User: The target is a terminase from Pandoraea, possibly just one domain: MTHIAHLEISPRQTGKTHRLMLAAMRHAGDGQPTVFVSSLARHLRPQLQRHGIVTIRDGNAEVPETHRAADAVWFYDEFDWIEGVQVREGAYYATTARYLRSAEDLFEGDDILARLLRANGWRCEKHFMNDPPVYRYMAADFRRATDPDAFRCLVLGEYLK
The starting binder is: GSRELVSEATEALRLNDSKRFNEVIKKLEDLEKKEKDPELKKVIKIEISALKDFGEGLSQYRKKKSNQ

Backbone model:
Amino acid sequence: MTHIAHLEISPRQTGKTHRLMLAAMRHAGDGQPTVFVSSLARHLRPQLQRHGIVTIRDGNAEVPETHRAADAVWFYDEFDWIEGVQVREGAYYATTARYLRSAEDLFEGDDILARLLRANGWRCEKHFMNDPPVYRYMAADFRRATDPDAFRCLVLGEYLK
Amino acid sequence: GSRELVSEATEALRLNDSKRFNEVIKKLEDLEKKEKDPELKKVIKIEISALKDFGEGLSQYRKKKSNQ
């Protein structure tokens, strides 16, 4: 059974990437080979590289031999939006869901979000924006502006139909 | 105020009108620049950041849906 160190499914702009970066820097500071996977790799690499963290755009990119070791710690930022995501021992995962899944897909499907939920005992973290008054009226506007399913994923952090 | 501009920007997102969206964002940025009250300035910064992020997320969502 693969141990998941962190699984978070949250709305956009709730600090997911920052939380993963802090954890990655702690592991790198402890001397562990650390790999950070994010579509934002170009923007994040300058800061992460200072800590010796290998930063790549998706899970299919090559990593140096030192980071292919079994004890390397992997971080998957926005994993529902990138390719090559693997369920890895002790890895960290955060995303906004790209679409809503049926219950059948969650229980039996092969998509990465379903696999991670099952591997993590159906537990995940969810964080919301810390400034509720501003976000409350903006969320009301966003609800009126978008497809209901998009609103549920992007603003509410939902993943189940 | 900034709240009316947020509604205008959100309407531009609904209409998938990126030109209008960017114009309204520029108005919000100008308003934020001129605002002297630190608390109101902070609110406008949050509004701009949220609009840009939501706009990007909605753009990606629409692209994925059209490919299904």
Where do they meet?

Reply: The binder's first and third helices lie against a largely helical target surface, including V134, Y137, M138, F142, A145 and L154. Target loops add R12, Q13, W81, R98, D131 and D147 around it. All structures and changes in binding here are computed, not measured.

User: Binder A50, in the third helix, touches target M138. Would you expect A50Y to help the binder engage the target?

Reply: Yes, it is predicted to help, and this variant becomes the parent sequence. Tyrosine keeps M138 and also reaches target Q13, M129, Y135 and F142. Its ring probably fills a mostly hydrophobic hollow that alanine leaves empty.

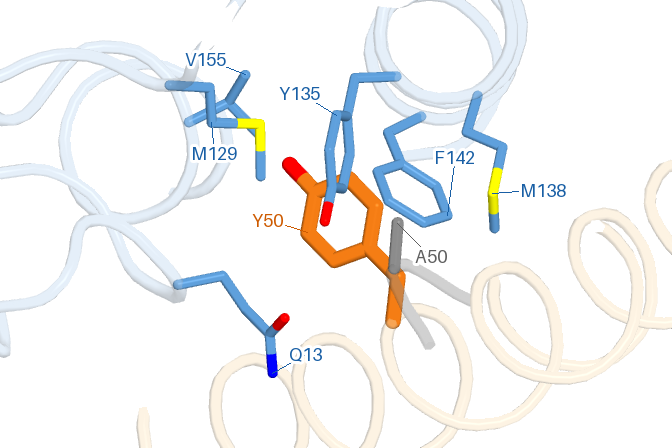
A50Y among target Q13, M129, Y135, M138 and F142, with the old side chain gray, the new one orange and target residues blue. Dashes in these pictures mark polar contacts in a single prediction; the discussion ignores those that don't recur across predictions.

User: Binder Y50 now occupies that spot, and K64 lies against target R98 and Y99. Rate Y50I+K64R as a modification.

Reply: Harmful, most likely. Isoleucine no longer reaches M129, arginine keeps only Y99, and binder D53 loses its backbone hydrogen bond with target R12. Poorer filling of the hollow is plausible, though either mutation could be responsible.

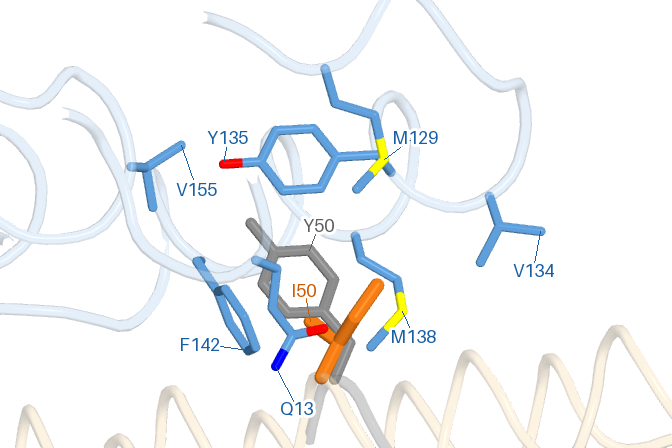
Y50I beside target Q13, M129, Y135, M138 and F142.

User: Binder L58 rests on target T146, and Y61 on D147 and A150. Would dropping L58V+Y61F from the panel mean missing a better binder?

Reply: No, predicted binding declines. Valine only grazes T146 and L154, while phenylalanine leaves D147 for R98, Y99, D149, A150 and C153. The D53 backbone bond is also lost. Shortening one side chain and removing the other's hydroxyl may both hurt the fit.

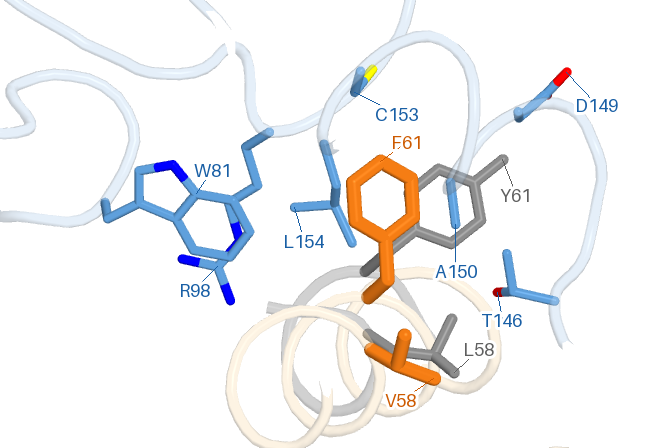
L58V+Y61F near target R98, T146, D149, A150, C153 and L154.

User: Binder R14, in the first helix, touches target A145, while K42, in the third, has no lasting partner. Does R14K+K42R reduce affinity?

Reply: No, it raises predicted affinity, and the parent sequence takes both mutations. K14 still touches A145, and R42 forms a salt bridge with target D131. Arginine's longer reach probably helps, although the two mutations aren't separated.

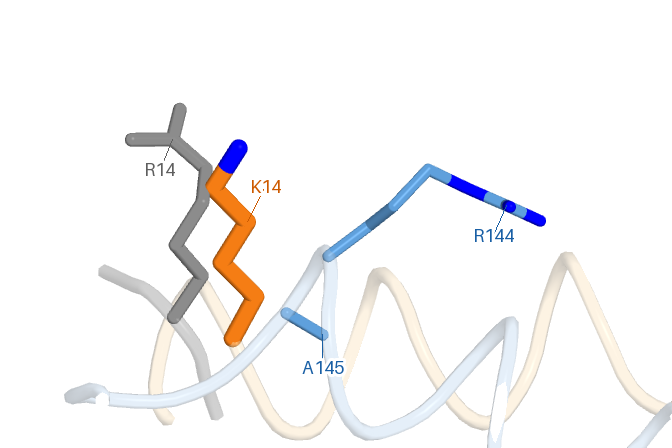
R14K next to target R144 and A145.

User: Binder K14 sits on target A145, and Q68, in the tail, just brushes R98. Any binding penalty from K14H+Q68D?

Reply: Yes, a large predicted penalty. The variant has no reliable modelled placement, so contacts can't explain the result or single out either mutation.

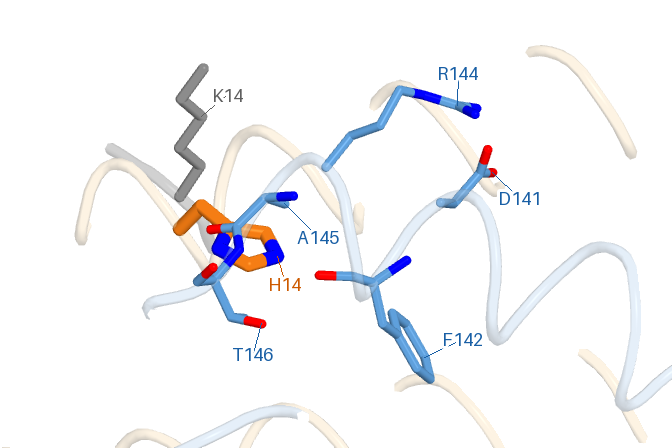
K14H laid onto the parent's pose, near target R144, A145 and T146.

User: Binder L51 contacts target M138 and F142, and F54 contacts F142, T146, L154 and V155. Say what L51F+F54R does to the interaction.

Reply: It is predicted to loosen it greatly, leaving no trustworthy pose. Arginine would put a charge into a hydrophobic patch, and the bulkier F51 might crowd its neighbors.

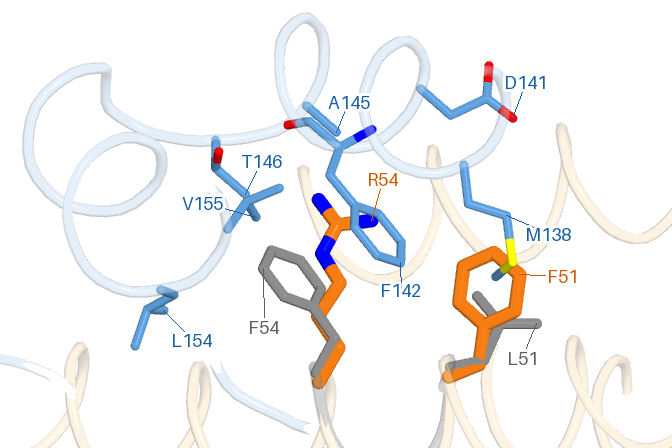
L51F+F54R superimposed on the parent's pose, by target M138, F142, L154 and V155.

User: Binder L51 lies on target M138 and F142, while Y61 now hydrogen-bonds to D147 and touches A150. Would you expect L51M+Y61F to help engagement?

Reply: No, it should hinder engagement severely. Methionine keeps leucine's partners. Phenylalanine touches R98, D149, A150 and C153 but cannot make the hydrogen bond. That loss may matter, though the contacts don't account for so large a drop.

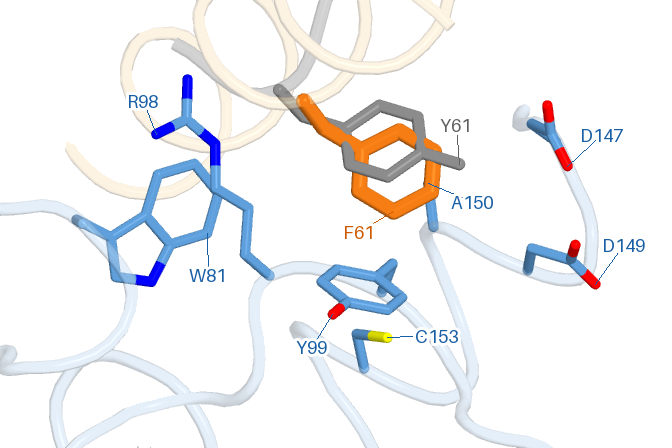
Y61F among target R98, D147, D149, A150 and C153.

User: Rate K14I alone, replacing the binder lysine that touches target A145.

Reply: Very harmful, most likely, and no dependable pose emerges. As a lone mutation, it shows that this position matters in the predictions. A long, flexible, positive side chain may suit it better than a branched hydrophobic one, but the A145 contact doesn't reveal why.

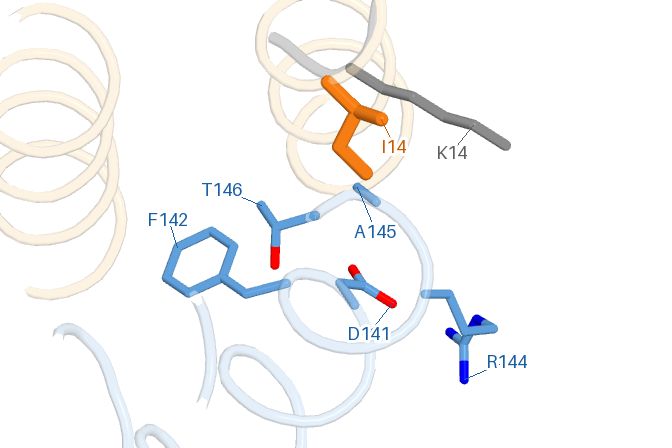
K14I placed on the parent's pose, near target D141, R144 and A145.

User: Binder E47 hydrogen-bonds to target Y137 and lies against it and M138. K64 touches W81 and R98. If I skip E47D+K64L, do I miss a better binder?

Reply: No, predicted binding falls sharply, and the variant's position on the target is uncertain. Aspartate may be too short to reach Y137, but the leucine could also contribute.

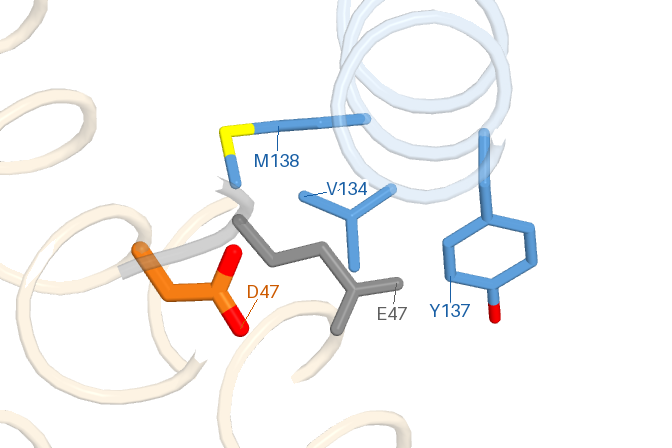
E47D with target V134, Y137 and M138.

User: Binder V43 touches target V134, and K64 is still against W81 and R98. Does V43I+K64W reduce affinity?

Reply: No, modelled affinity rises, and both mutations join the parent sequence. I43 stays on V134, while W64 lies against R98 and Y99. Tryptophan offers a broad face and removes a positive charge beside R98, and isoleucine adds hydrophobic bulk. Either could explain the gain.

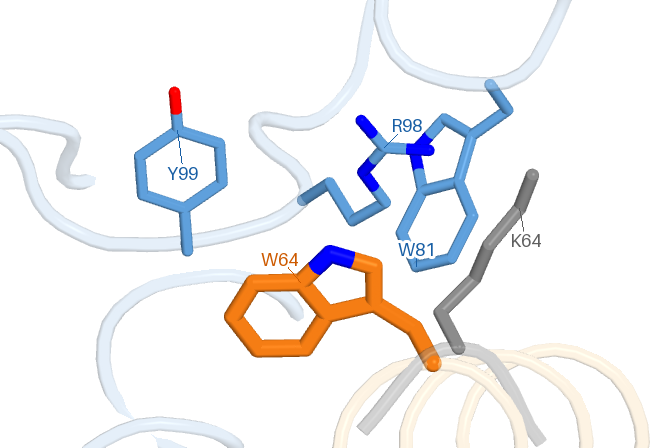
K64W beside target W81, R98 and Y99.

User: Binder F54 covers target F142, T146, L154 and V155, and L58 touches T146 and L154. Any penalty from F54L+L58E?

Reply: Yes, a heavy one is expected, with no credible bound arrangement. Leucine probably covers less of the patch than the ring does, and glutamate brings a charge next to hydrophobic L154.

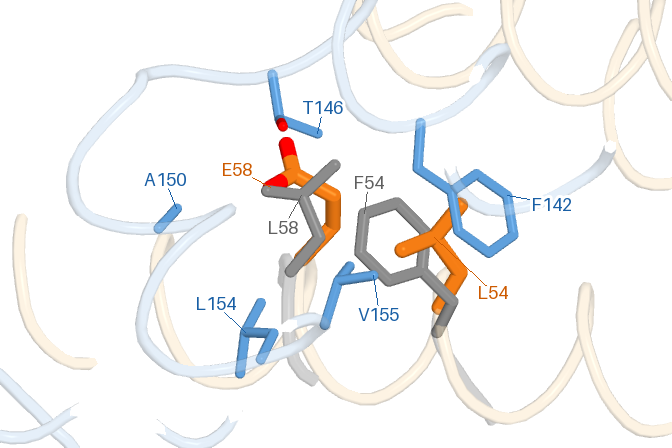
F54L+L58E overlaid on the parent's pose, with target F142, T146, L154 and V155.

User: Binder K14 touches target A145. D53 lies against R12 and Q13, with a salt bridge and a backbone hydrogen bond to R12. What does K14R+D53E do to the interaction?

Reply: It loosens the predicted interaction. R14 keeps A145, and E53 keeps the salt bridge and Q13 but loses the backbone bond, despite a new bridge elsewhere between binder K65 and target D147. Glutamate may be too long here, though the return to R14 could matter too.

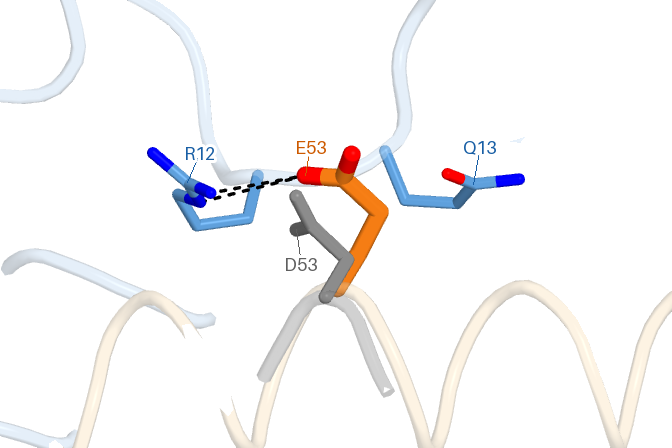
E53, from D53E, facing target R12 and Q13.

User: Binder D53 has those same links to target R12 and Q13, and Q60 rests on W81. Should D53S+Q60K help engagement?

Reply: No, it is expected to hinder it. Serine still hydrogen-bonds to R12 but gives up the salt bridge, which binder E56 now makes instead. K60 stays on W81. Position 53 may need both shortness and negative charge, although the lysine's effect isn't isolated.

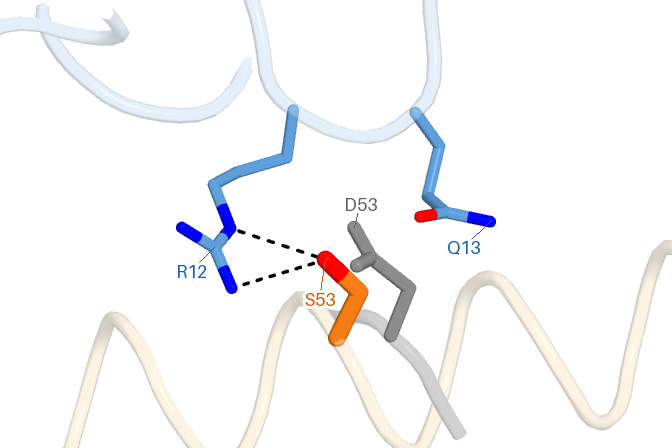
D53S next to target R12 and Q13.

User: Binder R42 pairs with target D131, and L58 lies on T146 and L154. How would you rate R42K+L58N?

Reply: Strongly harmful, most likely. Lysine holds no stable contact, and asparagine keeps T146 but loses L154. Binder I46 also slips from target M129 and D131 to V134. Losing a salt bridge and a hydrophobic contact together probably explains the drop.

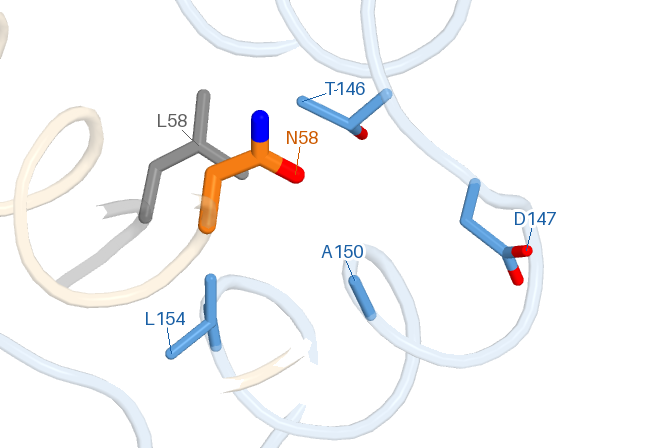
L58N near target T146 and L154.

User: Binder E47 hydrogen-bonds to target Y137 and touches M138, while Y61 hydrogen-bonds to D147 and touches A150. Would leaving out E47Q+Y61F cost me a better binder?

Reply: No, computed binding weakens. Glutamine keeps the hydrogen bond and M138 but no longer packs against Y137. F61 touches D147, D149 and A150 without a hydrogen bond, and binder W64 loses target R98. Every variant with Y61F fares worse, which suggests the hydroxyl is useful, but each carries a second mutation.

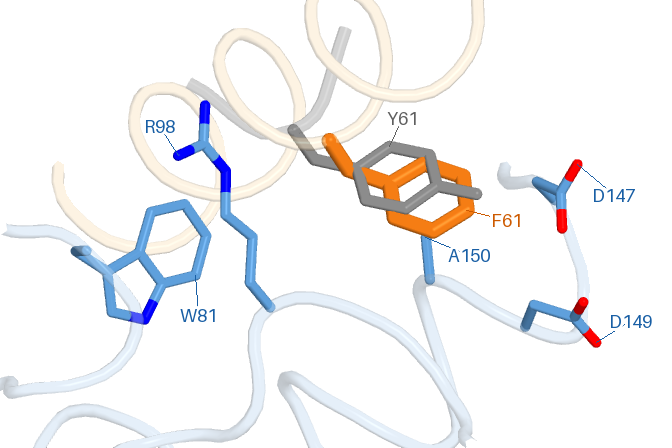
Y61F alongside target D147, D149 and A150.

User: Binder V6, in the first helix, touches target M138, and R42 bridges to D131. Does V6L+R42E reduce affinity?

Reply: Yes, it reduces predicted affinity. Leucine adds contact with Y137, but E42 finds no steady partner, and binder I46 again leaves M129 and D131. Losing the salt bridge, with a like charge now near D131, probably outweighs any extra packing.

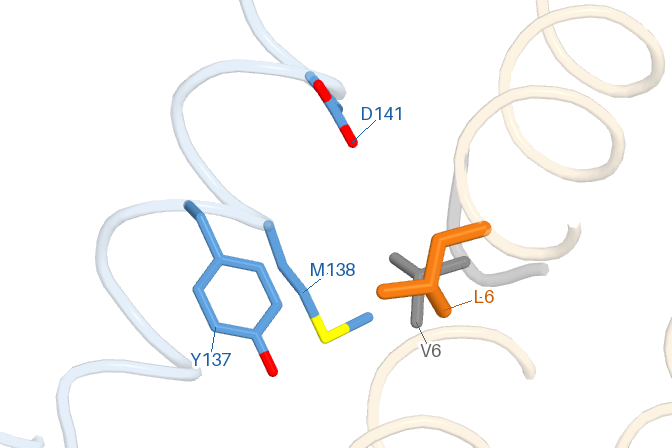
V6L against target Y137 and M138.

User: Which design comes out best, and what does this target want?

Reply: The best carries R14K+K42R+V43I+A50Y+K64W, with a confidently modelled interface and far better predicted binding than the start: GSRELVSEATEALKLNDSKRFNEVIKKLEDLEKKEKDPELKRIIKIEISYLKDFGEGLSQYRKWKSNQ

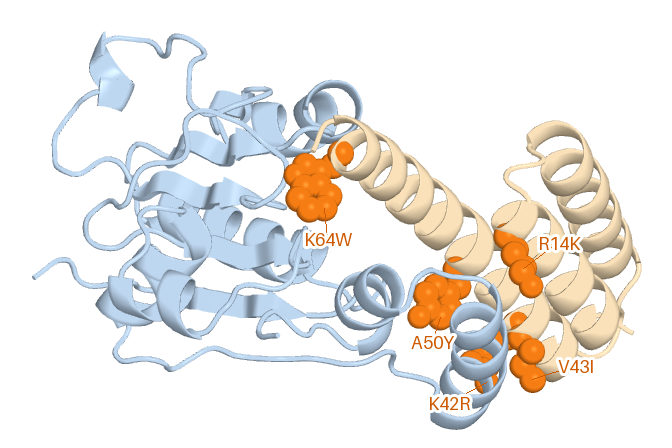
The final complex, with the target pale blue, the binder pale orange and side chains that differ from the start as orange spheres.

The predictions favor a hydrophobic center on the binder's third helix: a large aromatic at 50 against target M129, Y135, M138 and F142, phenylalanine at 54 over F142, L154 and V155, and leucines at 51 and 58. Binder I43 on target V134 and W64 on R98 and Y99 extend that packing.

Around it, they favor polar side chains of matching reach: binder R42 for target D131, E47 for Y137, D53 for R12 and Y61 for D147. On the first helix, they favor lysine at 14, beside target A145.

They disfavor charged or smaller residues at 54 and 58, isoleucine at 14, and losing the arginine at 42 or the hydroxyl at 61. Only A50Y and K14I stand alone, so the other preferences are inferred from paired mutations.